# Designing a nanobody against a Rieske domain-containing protein

The target is a Rieske domain-containing protein from Sphingopyxis macrogoltabida.

Target sequence: MTERAMSGEESASATWHSVVDCSAVDSGEAYGAEINGQQIVIFHTEEGFFCTGNLCTHGEAMLSDGLLDGCIVECPLHFAQFDVRTGEALSSPAFIPVSSYPTRIVDEKVEILMPS

Starting nanobody, numbered sequentially along the chain: QVQLVESGGGSVQAGGSLRLSCAASGSTSLIIYMGWFRQAPGKEREGVAALDARSGSTYYANSVKGRFTVSLDNAKNTVYLQMNSLKPEDTALYYCAARARSGKGIDSPNSLIYWGQGTQVTVSA

This is the structural model for those sequences.
């Protein structure tokens, strides 16, 4: 018995989740939360709000505790750097990107798009 | 440029304690984080403990929480790792590391990582 293909339907079933009021996260700051069992972080940058997974690649530190410089966040335990706009790993020792979630602002709240 | 020199490694019985030191010299005002990594034979190098040099906040791997304490003496630019209740699985080569800003602007890597030579810690059952 073959499992049904899920890739296209997973995209279609993704839903927006309200996370935090925009006014609760000052520019240059981050807000950690758990949505649908996923640890996530919202970054407020000069380019806007972005969302990634909050656990550093090895799971022992949170990016919400890290130094945010522009759109680059650094894990305080592993010294790994990530682009908050894409989740891309930018430096050793982290070679695995973190999750990235689309963001939008609706009714003065930051929302993120997550698969159900 | 930053130079790091570790000391304090050695052999100890399980349940014992050791204190590692890492003296930083050079462009130390650019240091953002200082911390400790370790590598046991056949394993990947892992983060053990780190300290934000500006805020004093500390971070620990789950395997060492409650047993190890990282601290900084700003006057000596020296970070310490106090290791208590040592276990045979703590046996590893321990490296000091520092993340420092490059001192350059927006279009270059904004930080560099510096490593010490490593100091051996061996814990006998």
């Amino acid at each position: 018995m073959t499992e049904r293909a899920m890739s296209g339907e997973e995209s279609a079933s993704a839903t927006w989740h309200s996370v935090v009021d925009c006014s609760a996260v000052d520019s240059g700051e981050a807000y950690g939360a758990e949505i649908n069992g996923q640890q996530i972080v919202i970054f407020h940058t000069e380019e806007g709000f972005f969302c990634t997974g909050n656990l550093c690649t090895h799971g022992e530190a949170m990016l919400s505790d890290g130094l945010l410089d522009g759109c680059i966040v650094e894990c305080p335990l592993h010294f790994a750097q990530f682009d908050v706009r894409t989740g891309e790993a930018l430096s050793s020792p982290a070679f695995i990107p973190v999750s990235s979630y689309p963001t939008r602002i609706v009714d003065e709240k930051v929302e993120i798009l997550m698969p159900s | 440029q930053v130079q790091l020199v570790e000391s304090g490694g050695g052999s100890v019985q399980a349940g014992g304690s050791l204190r590692l030191s890492c003296a930083a010299s050079g462009s130390t005002s650019l240091i953002i984080y200082m911390g400790w990594f370790r590598q046991a034979p056949g394993k990947e190098r892992e983060g053990v403990a780190a300290l934000d040099a500006r805020s004093g906040s500390t971070y620990y791997a789950n395997s060492v929480k409650g047993r190890f304490t990282v601290s900084l003496d700003n006057a000596k630019n020296t970070v310490y790792l106090q290791m208590n209740s040592l276990k045979p699985e703590d046996t590893a080569l321990y490296y000091c590391a520092a993340r420092a800003r490059s001192g350059k602007g927006i279009d270059s890597p904004n930080s560099l990582i510096y490593w010490g030579q490593g100091t051996q810690v061996t814990v006998s059952a």

Nothing here has been tested at the bench; all structures and effects on binding are a model's predictions.

## Trial 1: I32V, Y33P, G35S, Y59H

How does the binder fare with I32V, Y33P and G35S in CDR1, plus Y59H in CDR2?

Result: The calculation disfavors the set. In the baseline, binder Tyr33 hydrogen-bonds to the backbone of target Leu67 and lies against Glu74, Pro76 and Phe79. Proline has neither that reach nor a hydroxyl, which may matter, but the variant has no reliable placement and no single change can be blamed.

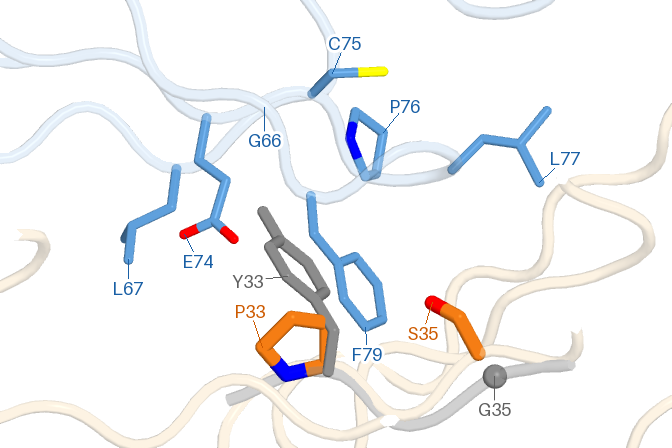
Y33P and G35S overlaid on the baseline pose near target Leu67 and Phe79, with old side chains gray, new ones orange and target residues blue. The close-ups each come from a single predicted structure, whose polar contacts are dashed; the discussion ignores those that don't recur across predictions.

## Trial 2: Y33W, R54M, A97M, A98E

What follows from Y33W, with R54M in CDR2 and A97M and A98E in CDR3?

Result: Together they are predicted to diminish binding. Tryptophan lacks the hydroxyl of binder Tyr33, and longer side chains replace two alanines that only graze target Phe79. Crowding is plausible, though the complex is too uncertain to show it.

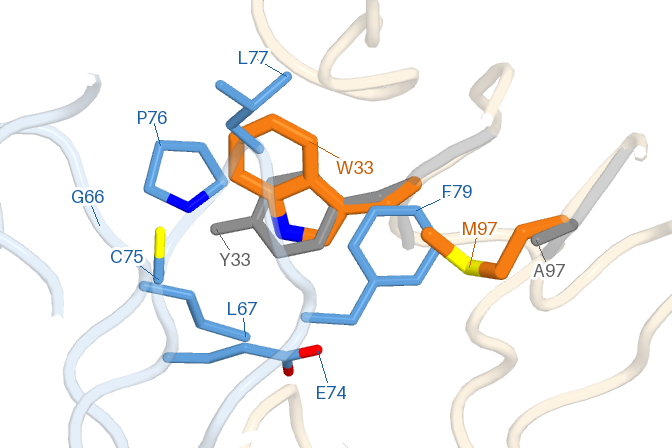
Y33W and A97M overlaid on the baseline pose near target Glu74 and Phe79.

## Trial 3: Y59N

What happens when Y59N alone trades a CDR2 ring for a small amide?

Result: Predicted binding stays about the same, so the baseline stands. Binder Tyr59 touches target Asp65, Pro76 and Leu77, and asparagine gives up only Asp65. That contact, and the ring itself, appear dispensable.

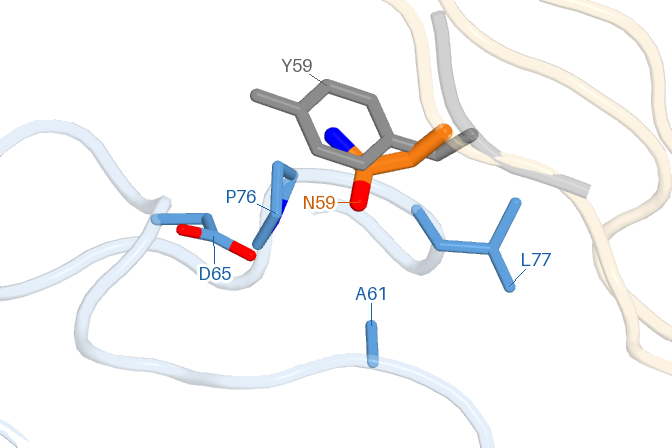
Y59N beside target Asp65, Pro76 and Leu77.

## Trial 4: Y33R

How does a positive charge in CDR1, Y33R, compare with the tyrosine?

Result: This change is predicted to boost binding and enters the baseline. Binder Arg33 forfeits the hydrogen bond to target Leu67 but forms a salt bridge with Glu74, while still resting against Pro76 and Phe79. Arginine probably suits this spot because its charged tip complements the acid and its long stem can cover nonpolar surface.

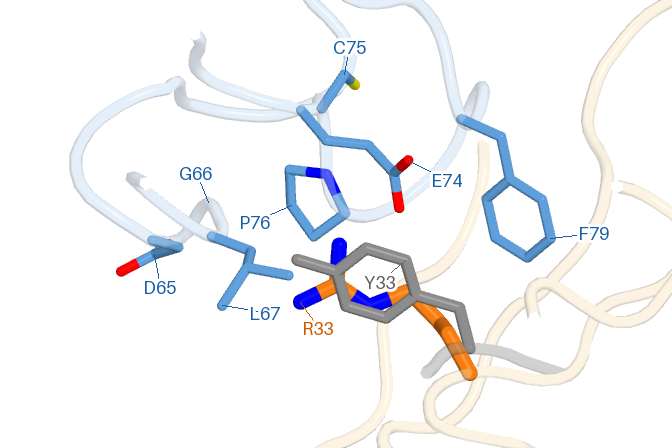
Y33R among target Leu67, Glu74, Pro76 and Phe79.

## Trial 5: R33M, Y59L, A97N, N110L

What do R33M, Y59L and the CDR3 changes A97N and N110L do together?

Result: The calculation strongly disfavors them. Methionine cannot reproduce the salt bridge from binder Arg33 to target Glu74. That is one likely cost, but the model cannot settle on a binding arrangement, and the other changes may contribute.

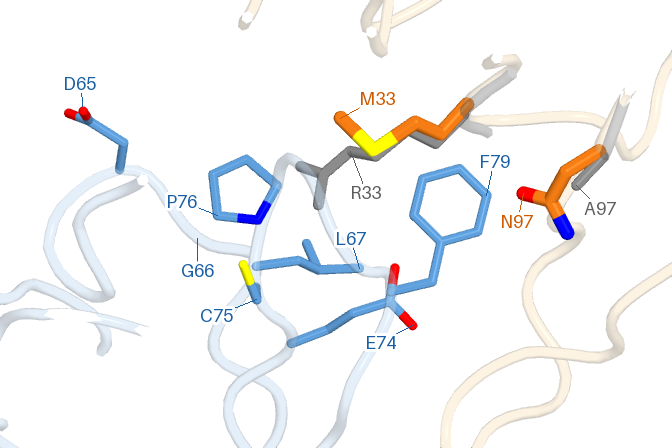
R33M and A97N overlaid on the baseline pose near target Glu74 and Phe79.

## Trial 6: G35Y

What if G35Y puts an aromatic ring on a CDR1 glycine?

Result: Predicted binding is greatly diminished. Binder Gly35 just brushes target Phe79, and with tyrosine no dependable complex emerges. The glycine may be useful for the room it leaves, so a faint contact need not mean a vacant pocket.

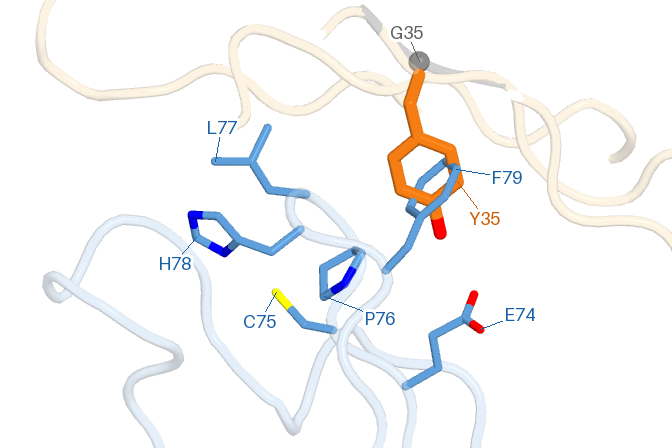
G35Y overlaid on the baseline pose near target Leu77, His78 and Phe79.

## Trial 7: R99L

How does R99L, exchanging charge for a nonpolar group in CDR3, affect the design?

Result: It is disfavored by the calculation. Binder Arg99 forms a salt bridge with target Glu74, whereas leucine merely lies against Glu74 and Phe79. Binder Ala50 newly meets Phe79 and binder Arg101 pairs with target Asp69, but these gains apparently cannot repay the lost bridge.

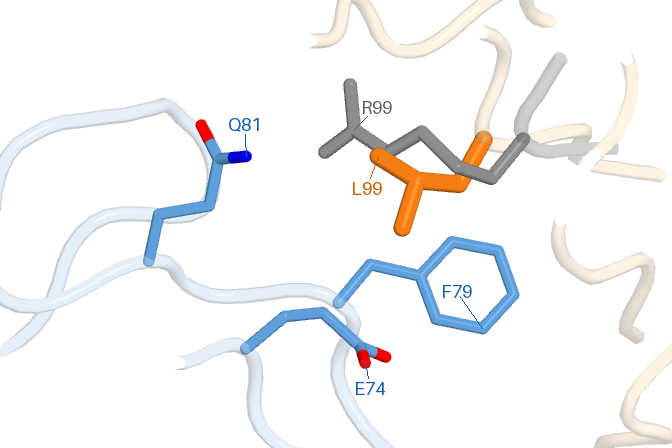
R99L beside target Glu74, Phe79 and Gln81.

## Trial 8: G35T, Y59T, A98S, R99L

What about R99L alongside three small hydroxyl-bearing residues, G35T, Y59T and A98S?

Result: The combination is predicted to diminish binding sharply. It removes the charge of binder Arg99 and adds bulk at Gly35, next to target Phe79. Both are plausible costs, although without a trustworthy structure their shares are unknown.

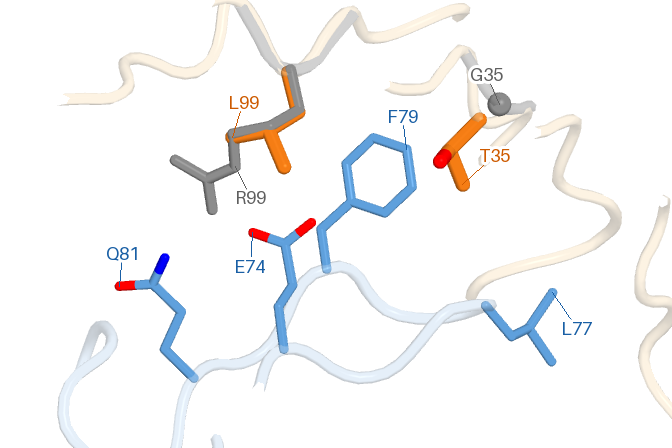
R99L and G35T overlaid on the baseline pose near target Glu74 and Phe79.

## Trial 9: Y59I, A97M

Where do two hydrophobic substitutions, Y59I and A97M, take the design?

Result: The pair is heavily disfavored by the calculation. The baseline contacts are binder Tyr59 on target Asp65, Pro76 and Leu77, and binder Ala97 faintly on Phe79; the variant yields no convincing pose. Since position 59 accepts asparagine, crowding by methionine is a suspect, but branched isoleucine could also fit poorly.

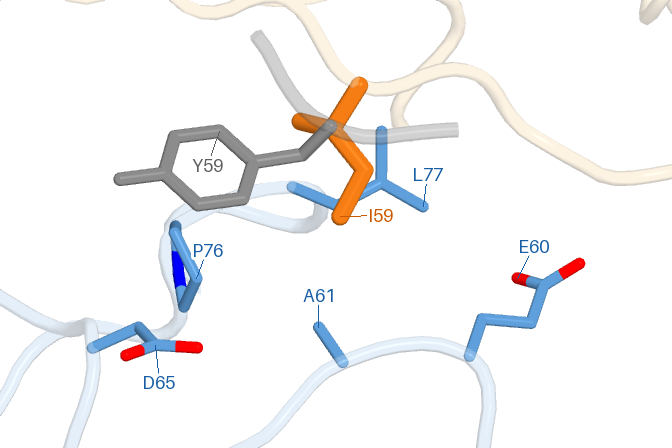
Y59I near target Asp65, Pro76 and Leu77.

## Trial 10: S108I, I113L

What is the effect of S108I and I113L, both in CDR3?

Result: The calculation favors the pair, and both are carried forward. Binder Leu113 sits against target Phe79 as isoleucine did, and binder Ala97 now packs there too. Position 108 has no persistent target contact before or after. A snugger fit around Phe79 may be the reason, though neither change is tested alone.

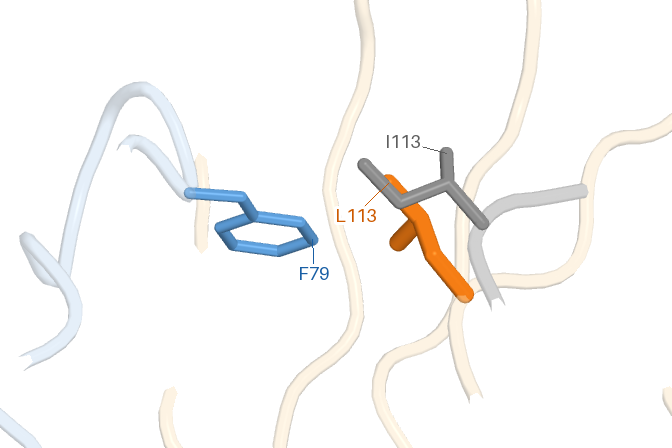
I113L beside target Phe79.

## Trial 11: I32Y, S102P, D107S, P109A

How does I32Y in CDR1 work out with S102P, D107S and P109A in CDR3?

Result: The set is predicted to boost binding and becomes the baseline. Binder Tyr32 keeps the isoleucine's contact with target Leu67 and adds packing and a hydrogen bond to Glu74. Binder Arg99 gains a bond to the target Phe79 backbone and lies against Phe79 and Gln81.

Binder Ser107 and Ala109 touch the target only lightly, and Pro102 has no lasting contact. Removing an acid near target Asp69 and relocating a proline may help CDR3 settle, but the credit belongs to the group.

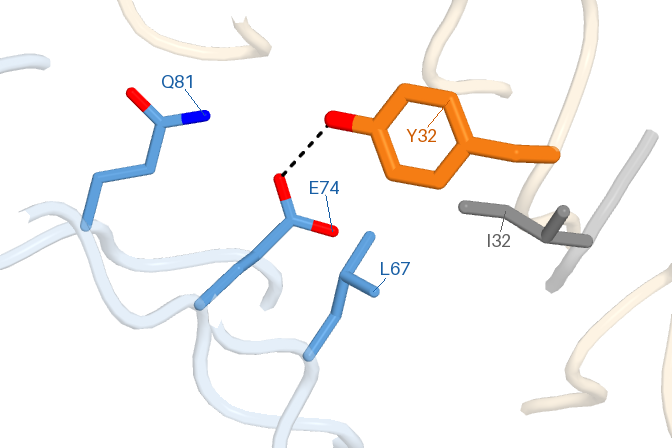
I32Y beside target Leu67, Glu74 and Gln81.

## Trial 12: R33K, I108Y

What comes of swapping one base for another, R33K, together with I108Y?

Result: The calculation disfavors this variant. Binder Lys33 retains the bridge to target Glu74 and bonds to the Cys75 backbone, but leaves Pro76. In the current baseline, binder Ile108 lies on target Leu67, Asp69 and Ile72, with backbone hydrogen bonds to Asp69 and Gln81; tyrosine keeps all but Ile72.

Binder Ser107 gains a hydrogen bond to Asp69, while binder Arg101 loses its salt bridge there. Preserving the charge at position 33 evidently does not guarantee an equal fit.

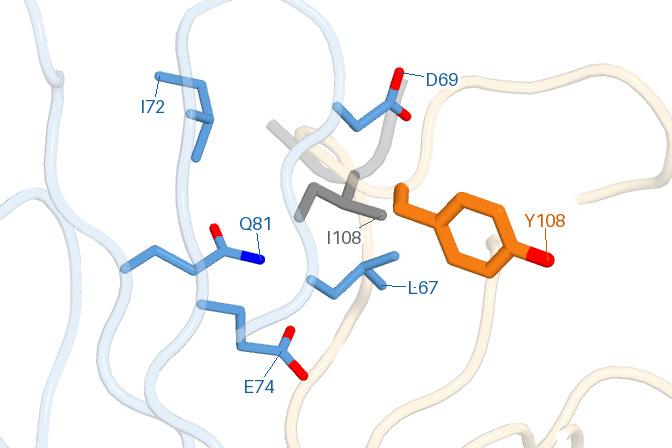
I108Y near target Leu67, Asp69, Ile72 and Gln81.

## Trial 13: M34I, G35F, R101N, L113T

How do M34I and G35F in CDR1 combine with R101N and L113T in CDR3?

Result: They are predicted to diminish binding substantially. Binder Phe35 reaches target Leu77 and Phe79, and binder Trp115 also meets Phe79, but binder Arg33, Ala50 and Ala97 all lose hold of that ring. The added bulk may displace its neighbors. Binder Asn101 also drops the bridge to target Asp69, another possible cost.

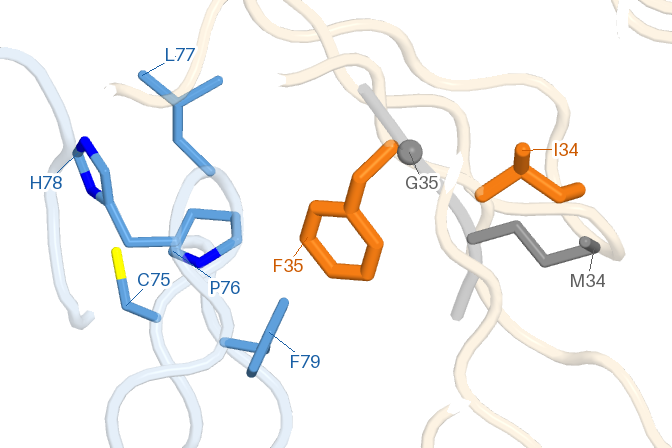
G35F and M34I near target Leu77, His78 and Phe79.

## Trial 14: R99Y

What does an aromatic residue do at position 99, as R99Y?

Result: This change is strongly disfavored by the calculation. Like arginine, binder Tyr99 lies against target Glu74, Phe79 and Gln81 and bonds to the Phe79 backbone. However, the Glu74 salt bridge and a bond to the target Ser92 backbone disappear, as does binder Ser111's bond to Gln81. As with leucine, packing seems a poor substitute for charge.

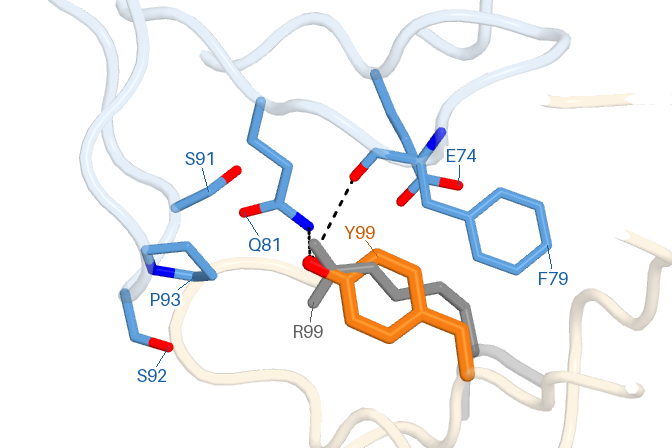
R99Y among target Glu74, Phe79, Gln81 and Ser92.

## Trial 15: S57N

What does the polar exchange S57N do in CDR2?

Result: The calculation is essentially indifferent, and the baseline keeps serine. Neither side chain engages the target consistently, which probably explains the tie.

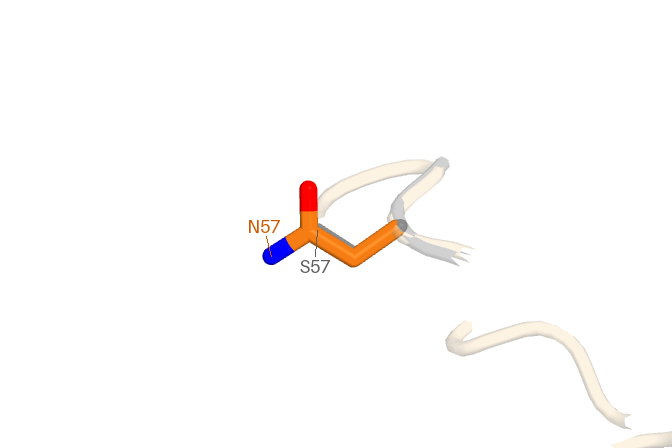
S57N, with no target residue close enough to draw.

## Trial 16: R33Y, S107D, I108S, A109P

What happens when R33Y, S107D, I108S and A109P restore four starting residues?

Result: The reversal is predicted to diminish binding. Binder Tyr33 hydrogen-bonds to the target backbone at Leu67 and Glu74 but cannot form the salt bridge. Binder Ser108 loses isoleucine's whole grip on target Leu67, Asp69, Ile72 and Gln81, although binder Pro109 packs against Ile72. The charge and the loop's fit may both contribute.

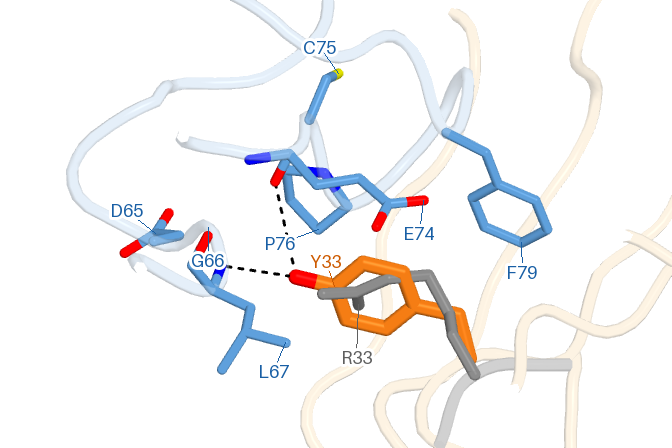
R33Y among target Leu67, Glu74, Pro76 and Phe79.

## Trial 17: A53V

How does a slightly larger side chain in CDR2, A53V, fare?

Result: Predicted binding is practically unchanged, and the change is not kept. Neither alanine nor valine stays in touch with the target, so the extra nonpolar surface presumably goes unused.

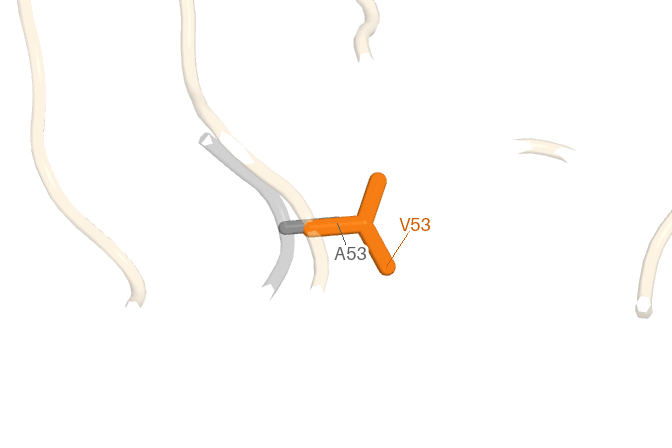
A53V, with no target residue close enough to draw.

## The final design

The best design is the baseline from trial 11, carrying I32Y, Y33R, S102P, D107S, S108I, P109A and I113L. The calculation favors it greatly over the start, with moderate confidence in the modelled interface.

Final sequence: QVQLVESGGGSVQAGGSLRLSCAASGSTSLIYRMGWFRQAPGKEREGVAALDARSGSTYYANSVKGRFTVSLDNAKNTVYLQMNSLKPEDTALYYCAARARPGKGISIANSLLYWGQGTQVTVSA

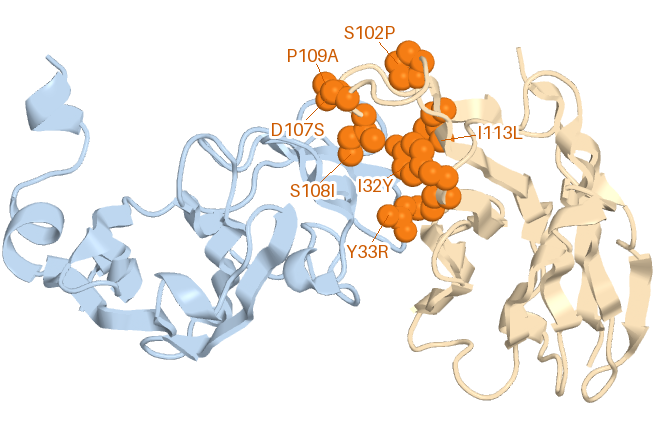
The whole final complex, target pale blue and binder pale orange, with side chains that differ from the start as orange spheres.

## What this target wants from a binder

The predictions favor positive charge facing target Glu74, supplied by arginines at binder positions 33 and 99; these have the clearest support from single changes. Binder Tyr32 adds a hydrogen bond to the same acid, and binder Arg101 pairs with target Asp69.

Around target Phe79, they favor a close nonpolar fit from binder Phe37, Ala50, Ala97 and Leu113, with glycine left at position 35. Binder Ile108 supplies an aliphatic side chain for the target's Leu67 and Ile72 strand surface, though its benefit is only seen alongside other changes. Binder position 59 covers target Pro76 and Leu77 with either tyrosine or asparagine, while the modest changes at 53 and 57 matter little.

The calculations argue against neutralizing either arginine at Glu74, enlarging binder Gly35 and, less certainly, enlarging binder Ala97.